User: I have a target and a starting minibinder of 67 residues, and I want to learn what makes the binder better.
Target, uroporphyrin-III C-methyltransferase from Bacteria (possibly one domain of it): MASFVLKRVYEQPAATDGKRILVDRLWPRGISKEKAHIDLWLKEIAPSDALRKQFHGKPDDWDAFCGAYADELTSETAQVAARELAQHLREGPVTLLYAARDEERNNAVALKIWLEKQGSLR
Starting binder: MTPEEERDEEALRLFLEYFRAGRARDPEELYAVIRAEGGELYYHFQDEEDYRRFVEEHRERIRRLQQ

This is the structural model for those sequences.
Amino acid sequence: MASFVLKRVYEQPAATDGKRILVDRLWPRGISKEKAHIDLWLKEIAPSDALRKQFHGKPDDWDAFCGAYADELTSETAQVAARELAQHLREGPVTLLYAARDEERNNAVALKIWLEKQGSLR
Amino acid sequence: MTPEEERDEEALRLFLEYFRAGRARDPEELYAVIRAEGGELYYHFQDEEDYRRFVEEHRERIRRLQQ
């Protein structure tokens, strides 16, 4: 079964990335939309601005963040976005892009874990 | 102006407010202040790396605000 790959948006694009989908609420600084090699900005699946601010700079609150984000992902808007991601993955490789420097505790990691546990959204 | 440029302009306006109020004299001191306090300017940036990118991108304008 294919799975989502995660990559910092500042890393060099590669052909093996497949469809490159940004899952952050904020557009990454220094990345031109015309030259970004970003196929889709799926802002609708990102954490809300309120959640982003609530957990900003608080890596020790990781479990709480993941729980709160999972709750947001049950919304109709997020479910539509999740189905779109699943469809892209059926069509070929998909790489989820994020800007955060912390590669272990970020919204893209939380999203991937949630998607893998849901299964039924594919 | 794009939404990203508007966000940057708002951040620069907030920089000026901090400098004018004597809350910080340079970007390094400013980040320490906003990290400790929270607030609107702190949340403009993804993290400290993003803050440093912003400062470098706007180096000349920020230098002028410090004067």
């Amino acid at each position: 079964m294919a799975s989502f790959v995660l990559k910092r948006v500042y890393e060099q694009p590669a052909a093996t990335d497949g469809k490159r989908i940004l899952v952050d609420r904020l557009w990454p600084r220094g990345i031109s939309k015309e030259k970004a090699h970003i196929d889709l900005w799926l802002k609708e699946i990102a954490p809300s601005d309120a959640l982003r601010k609530q957990f900003h700079g608080k890596p020790d609150d990781w479990d709480a963040f993941c729980g709160a984000y999972a709750d947001e992902l049950t919304s109709e808007t997020a479910q539509v976005a999740a189905r779109e991601l699943a469809q892209h993955l059926r069509e070929g490789p998909v790489t989820l892009l994020y800007a955060a420097r912390d590669e272990e505790r970020n919204n893209a990691v939380a999203l991937k874990i949630w998607l893998e546990k849901q299964g039924s959204l594919r | 102006m794009t939404p990203e440029e508007e966000r940057d302009e708002e951040a620069l306006r907030l920089f000026l407010e901090y400098f004018r109020a004597g809350r910080a004299r340079d970007p390094e001191e400013l980040y320490a202040v906003i990290r400790a306090e929270g607030g609107e300017l702190y949340y403009h940036f993804q993290d400290e790396e993003d803050y440093r990118r912003f400062v470098e991108e706007h180096r000349e304008r920020i230098r002028r605000l410090q004067q």
Where does the binder sit, and how far can I trust what you tell me?

Reply: Structures and outcomes alike are computed here, not measured, so any binding effect I describe is a prediction. The target's site is rich in positive charge: R8, R29, R52, K53 and R101, with W27, Y10 and H56 among them. The binder answers with acids. Its D8 and D50 form salt bridges with target R29, E49 with target R8, and E4 with target K33. Binder F45 and F54 pack on target R29, while binder Y42 and Y43 lie against target H56. Each variant is compared with the working design, meaning the best so far, which at first is the starting binder.

User: Start with helices 3 and 4. Is binding to the target preserved in the Y43A/E49D variant?

Reply: No, it's predicted to be reduced, so the working design stays. Y43 on helix 3 packs on target K53 and H56, and its backbone hydrogen-bonds to target R52. A43 keeps the backbone bond and the K53 contact but loses H56. D49, though shorter, keeps E49's salt bridge with target R8 and its packing on R101. The lost side-chain bulk at 43 is a likely contributor, but the two changes came together.

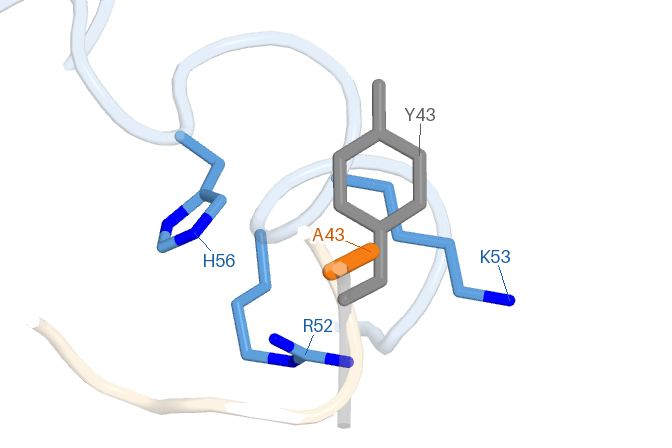
Close-up of Y43A near target R52, K53 and H56, with the old side chain in gray, the new one in orange and the target's residues in blue. Only one of the repeated predictions is pictured each time, with dashes for its possible hydrogen bonds; some don't hold up in repeat predictions, and the text doesn't count them.

User: Now go larger at 43. Does Y43W/E57R hurt the binder's binding?

Reply: Yes, it's predicted to hurt binding badly, and the working design is unchanged. The model gives no trustworthy pose, so there are no new contacts to read. W43 is bulkier than tyrosine and may not fit against K53 and H56. R57, on helix 4, replaces an acid with a positive charge near target R29, which could repel it. Either change might be to blame.

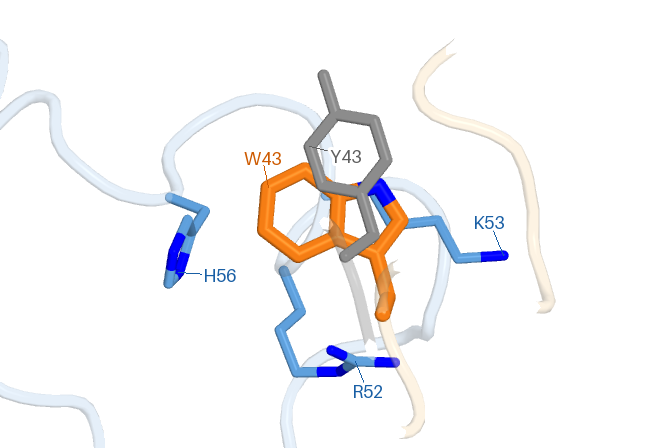
Close-up of Y43W near target R52, K53 and H56.

User: Is binding to the target enhanced by the E4D/R53Y variant, with changes on helices 1 and 4?

Reply: No, diminished, according to the prediction; the working design stands. E4 packs on target W27 and pairs with target K33. D4 still touches W27 but loses the salt bridge, plausibly because its side chain is shorter. At 53, arginine packs on target Y10, whereas Y53 packs on target R29 instead. Nearby, E49 swaps its salt bridge from target R8 to R101, and D47 loses its hydrogen bond to the backbone of R101. The separate effects can't be told apart.

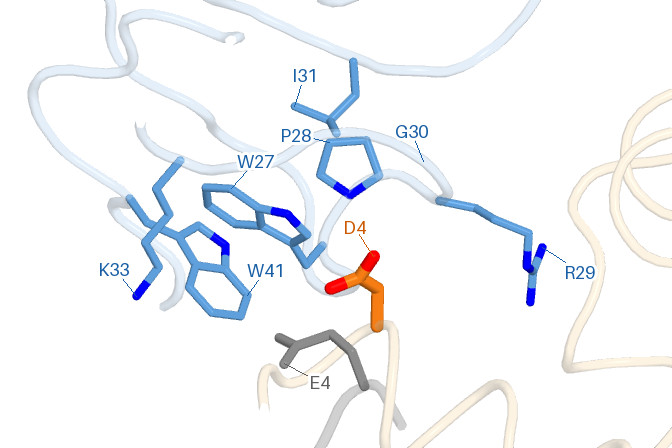
Close-up of E4D near target W27, P28, R29, G30, I31, K33 and W41.

User: I only have budget for variants that improve binding. Does E49R/R53M qualify?

Reply: It doesn't; predicted binding is flat, and the working design is kept. R49 gives up the salt bridge with target R8 and sits against R101, a like charge. M53 finds no steady contact in place of R53's packing on Y10. The whole pose shifts, though: binder P3 now packs on target W27 and W41, and E4 hydrogen-bonds to the backbone of G30. Those gains may offset the losses, so this result doesn't show that E49 is dispensable in the original pose.

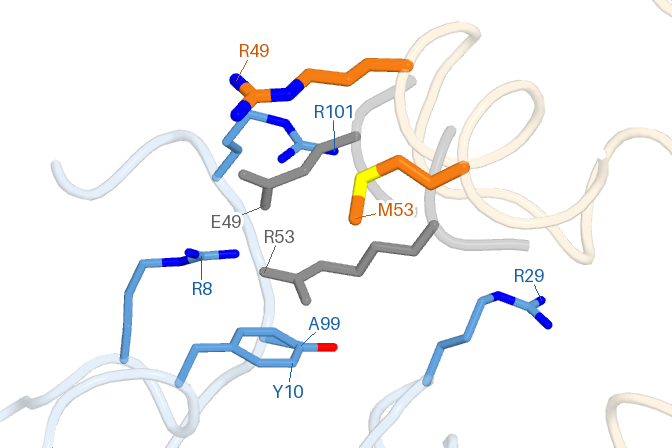
Close-up of E49R and R53M near target R8, Y10, R29, A99 and R101.

User: Briefly: D8E/D47N and binding?

Reply: Impairs it severely, by prediction, so the variant is dropped. D8 on helix 1 pairs with target R29, and D47, in the loop before helix 4, hydrogen-bonds to the backbone of target R101. No reliable pose comes back. E8 would keep its negative charge, while N47 would lose one beside an arginine. That makes N47 the easier suspect, but this variant alone can't settle it.

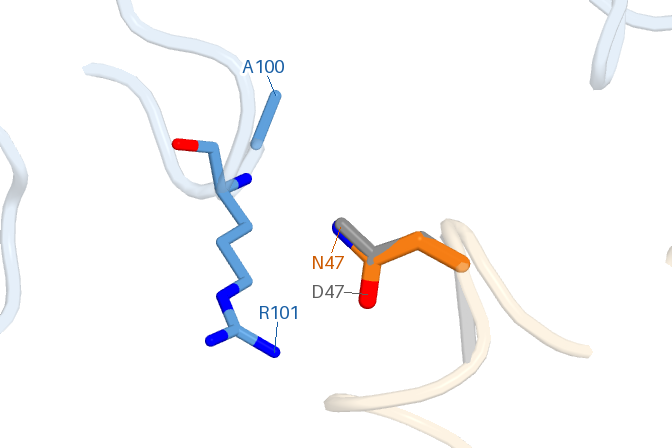
Close-up of D47N near target A100 and R101, with the variant laid onto the earlier design's pose.

User: Does R7H/Q46R bring about stronger binding than that of the working design?

Reply: No, binding is predicted to weaken greatly, and nothing is carried forward. R7 on helix 1 hydrogen-bonds to the backbone of target W27; shorter H7 may not reach it. Q46 packs on target A100, and R46 would add positive charge to a site already full of it. Without a dependable pose, neither idea can be checked.

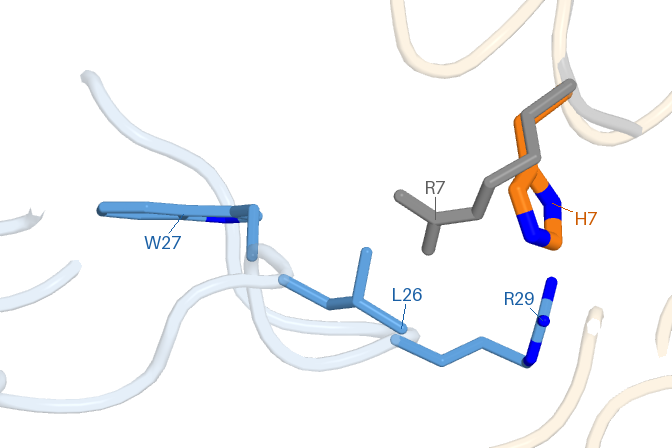
Close-up of R7H near target L26, W27 and R29, with the variant laid onto the earlier design's pose.

User: Try the histidine with a different partner. Is binding to the target preserved in the R7H/Y42M variant?

Reply: No, it's predicted to be sharply reduced; the working design remains. Y42 on helix 3 packs on target H56 and hydrogen-bonds to it. M42 has no hydroxyl with which to make that bond, and H7 again replaces the arginine that holds W27's backbone. The pose is again unreliable. H7 has now done badly with two partners, which casts doubt on it without isolating it.

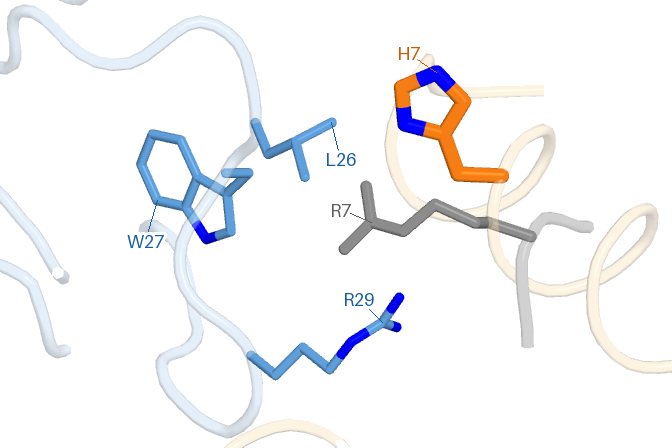
Close-up of R7H near target L26, W27 and R29.

User: Does F45I/R53D hurt the binder's binding?

Reply: Yes, the prediction is a large loss, so the working design stays. F45, in the loop, packs its ring on target R29, and its backbone hydrogen-bonds to H56. I45 is greasy but not aromatic, so it would lose any ring-to-cation attraction. D53 is much shorter than arginine and may not reach Y10. The model offers no confident pose to separate the two.

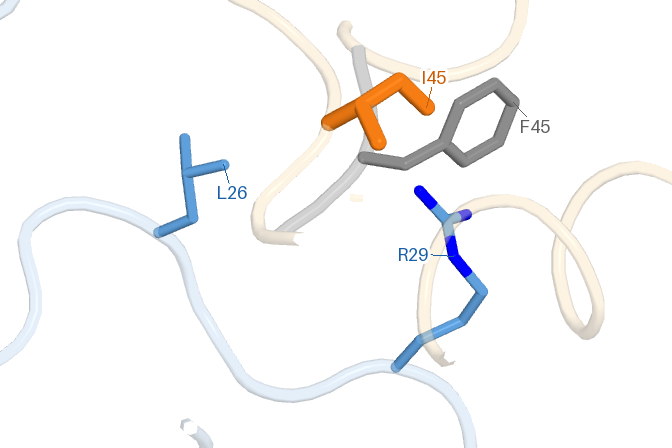
Close-up of F45I near target L26 and R29.

User: Is binding to the target enhanced by the E4Q/F54E variant?

Reply: No, strongly diminished in the prediction, and the variant is set aside. Q4 is nearly the size of glutamate but uncharged, so it can't form the salt bridge with target K33. F54 on helix 4 packs on target R29. E54 could in principle attract that arginine, yet the variant still fails to give a credible pose. The contacts don't say which change does the damage.

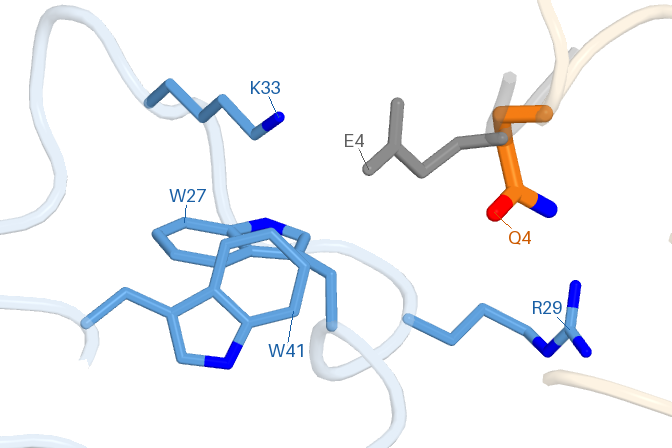
Close-up of E4Q near target W27, R29, K33 and W41, with the variant laid onto the earlier design's pose.

User: I only have budget for variants that improve binding. Does F45T/F54W qualify?

Reply: It doesn't; binding is predicted to go down steeply, and the working design is untouched. Both phenylalanines pack on target R29. T45 is small and offers little surface there, while W54 is larger than the ring it replaces and may crowd the spot. Again no pose can be trusted, so the cause stays open between them.

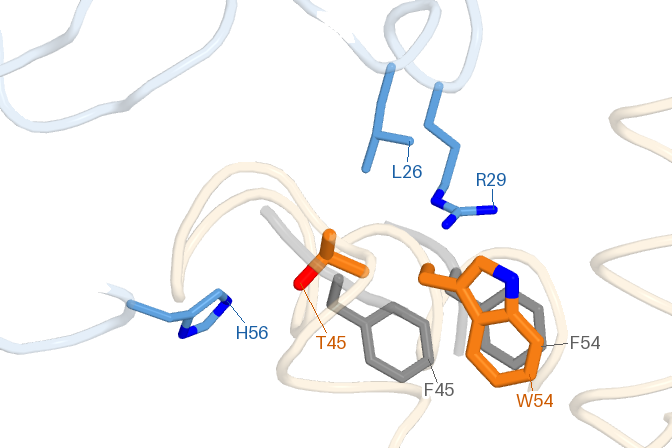
Close-up of F45T and F54W near target L26, R29 and H56, with the variant laid onto the earlier design's pose.

User: Briefly: Y43I/Q46M and binding?

Reply: Impairs it, by prediction, so the working design holds. I43 keeps Y43's contacts with target K53 and H56 and the backbone bond to R52. M46 even reaches further than Q46, packing on target D24, L26 and A100, but Q46's backbone bond to H56 is lost. The contacts don't clearly explain the drop; more packing is evidently no guarantee of a better prediction.

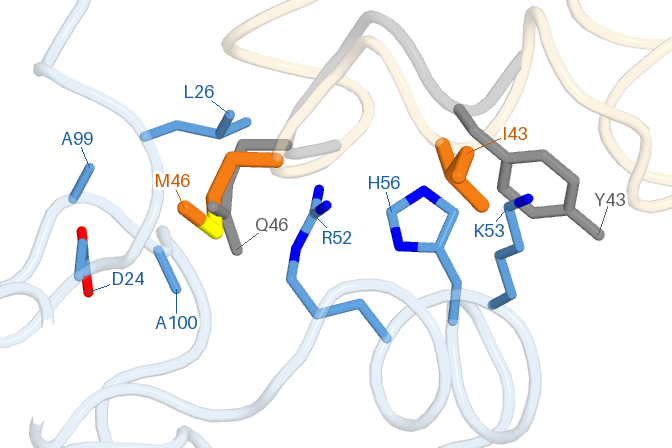
Close-up of Y43I and Q46M near target D24, L26, R52, K53, H56, A99 and A100.

User: Does Y43L/F54M bring about stronger binding than that of the working design?

Reply: Yes, stronger binding is predicted, and this variant becomes the working design. L43 packs on target D49, R52 and K53 and keeps the backbone bond to R52, though it gives up H56. M54 still packs on target R29. The salt bridge from E4 to K33 disappears, so the gain comes despite that loss. Flexible, uncharged side chains may settle better against the long side chains here, but the credit is shared.

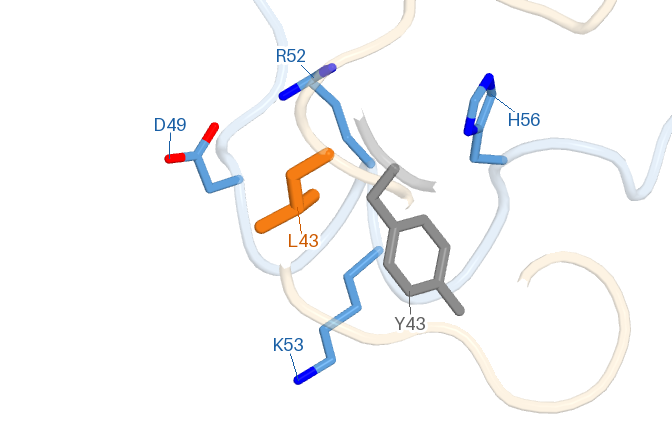
Close-up of Y43L near target D49, R52, K53 and H56.

User: With L43 and M54 in place, is binding to the target preserved in the D8E/Y42A variant?

Reply: Preserved and improved, by prediction; it becomes the working design. E8 keeps the salt bridge with target R29. A42 still touches target H56, now with a backbone hydrogen bond, and Y31 on helix 2 newly packs on H56 and hydrogen-bonds to it. Swapping tyrosine for small alanine may make room for Y31. Binder E40 also gains a salt bridge with target K53, while E57 loses one with R29.

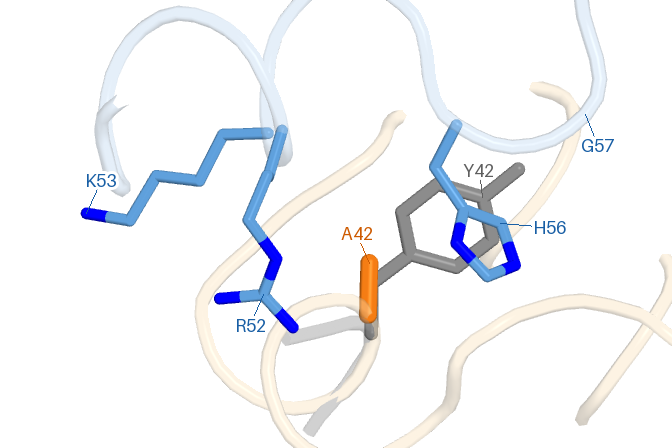
Close-up of Y42A near target R52, K53, H56 and G57.

User: Does A32E/M54F hurt the binder's binding?

Reply: Yes, it's predicted to hurt binding, so M54 and A32 stay. Position 32, on helix 2, has no steady target contact with either residue. F54 packs on target R29, just as M54 does. The contacts therefore don't explain the loss. It fits with methionine suiting 54 better than phenylalanine, but E32 came along too.

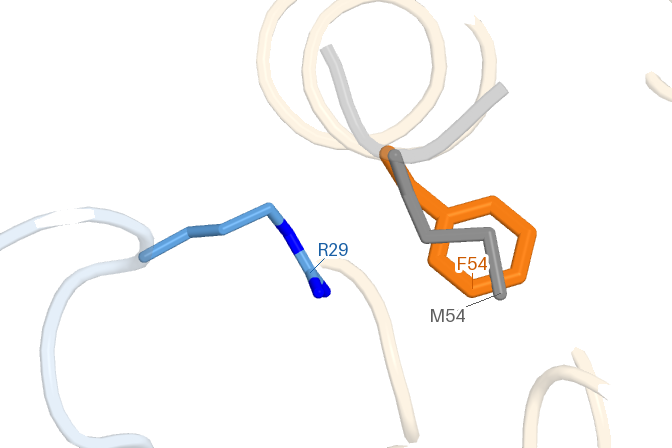
Close-up of M54F near target R29.

User: Is binding to the target enhanced by the E8D/E57S variant?

Reply: Yes, enhanced, by prediction, and it becomes the working design. D8 is back and still pairs with target R29. S57 touches nothing steadily, but E57 was barely in contact either. The visible gain is at E4, which now packs on R29, forms a salt bridge with it and hydrogen-bonds to the backbone of G30. One bond is lost, from H44's backbone to R29. Which change brings E4 into place isn't resolved.

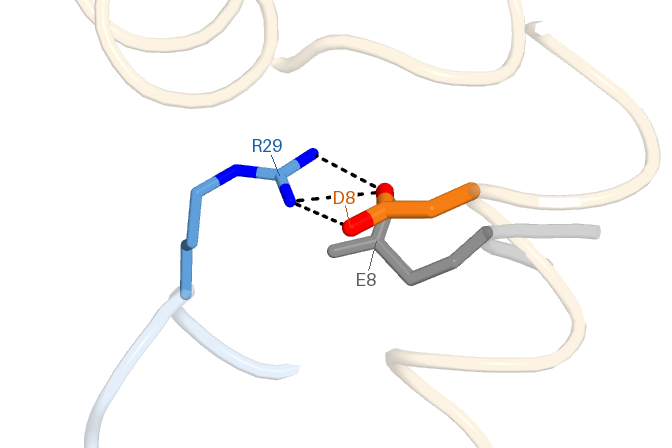
Close-up of E8D near target R29.

User: I only have budget for variants that improve binding. Does A42Q/D50A qualify?

Reply: It doesn't; binding is predicted to go down heavily, and the working design is kept. D50 on helix 4 forms a salt bridge with target R29, which uncharged A50 cannot make. Q42 is longer than alanine and may crowd the contact with H56. No trustworthy pose emerges, so the blame can't be divided.

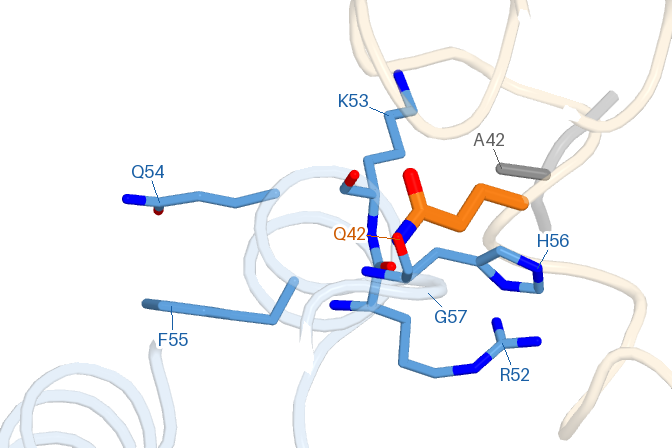
Close-up of A42Q near target R52, K53, Q54, F55, H56 and G57, with the variant laid onto the earlier design's pose.

User: Briefly: E40D/L43F and binding?

Reply: Impairs it strongly, by prediction; the working design stays. D40 keeps the salt bridge with target K53. F43 still packs on target D49 and K53 and keeps its backbone bond to R52, but no longer packs on R52. A stiff ring may fit less well than leucine, though so small a change in contacts hardly accounts for so large a drop.

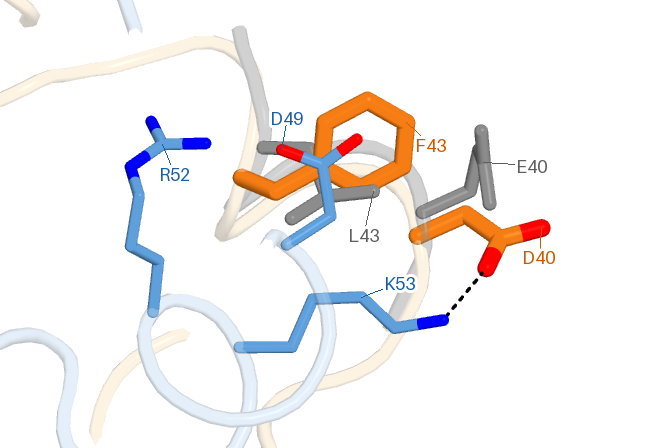
Close-up of L43F and E40D near target D49, R52 and K53.

User: Does D8E/L43Y bring about stronger binding than that of the working design?

Reply: No, binding is predicted to weaken greatly, and the variant is not adopted. E8 keeps the salt bridge with R29. Y43, like F43, loses the packing on target R52. E4 also leaves R29 and G30 and returns to W27, giving up a salt bridge and a hydrogen bond. Losing that charge pairing is a plausible part of the drop, whichever change triggers it.

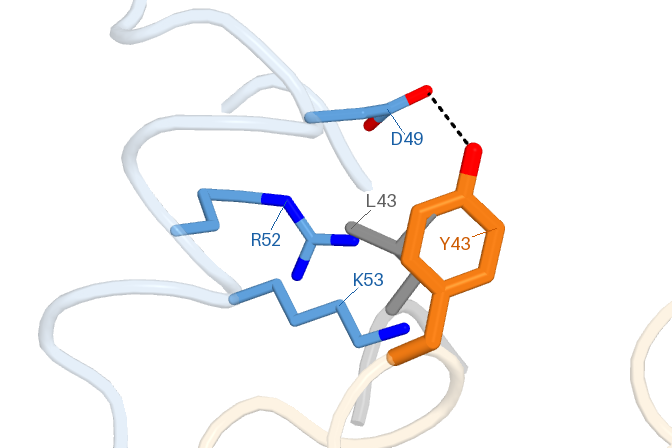
Close-up of L43Y near target D49, R52 and K53.

User: So which design is best overall?

Reply: The working design from E8D/E57S. It differs from the starting binder by Y42A, Y43L, F54M and E57S, and is predicted to bind far better.
Final binder: MTPEEERDEEALRLFLEYFRAGRARDPEELYAVIRAEGGELALHFQDEEDYRRMVESHRERIRRLQQ

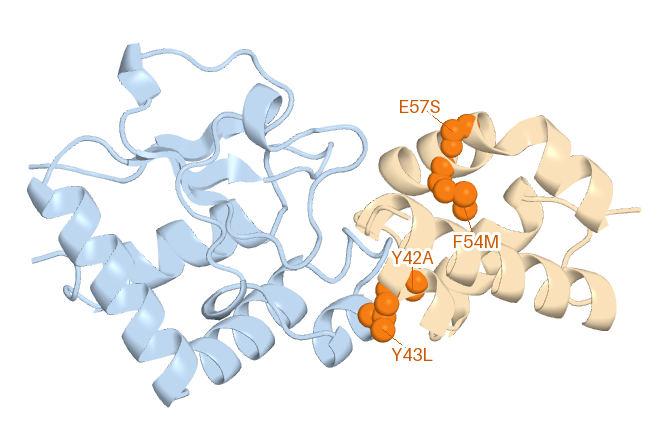
The whole final complex, with the target in pale blue, the binder in pale orange, and the side chains that differ from the start as orange spheres.

User: What does this target want from a binder?

Reply: The predictions favor acids facing its positive charges. In the final model, binder E4, D8 and D50 surround target R29, E49 pairs with R8, and E40 with K53. At 8, aspartate and glutamate both keep the salt bridge. At 4, neither shortening the acid nor removing its charge helps, though each was tried with a second change.

Position 43 gives the clearest pattern. Leucine, packed on target D49, R52 and K53, is favored; alanine, isoleucine and the aromatics all appear in variants that fare worse than the design they were tried on. At 42, small alanine is favored, with Y31 taking up H56. At 54, methionine against R29 looks better than phenylalanine, and glutamate and tryptophan fare badly, always with a partner change.

Keep R7, whose side chain holds W27's backbone, and D47, which does the same for R101. F45 and Q46 are also best left alone, since no replacement tried there helps. R53 reaches Y10, and no substitute improves on it. At 57, serine is acceptable without touching the target, whereas arginine appears in a poor variant.

Avoid adding positive charge to this site, avoid bulky rings at 43, and don't judge a change by its contact list alone: several variants keep most of their contacts and are still predicted to bind worse. Most of these lessons come from paired changes, so treat them as leanings until single changes are tested.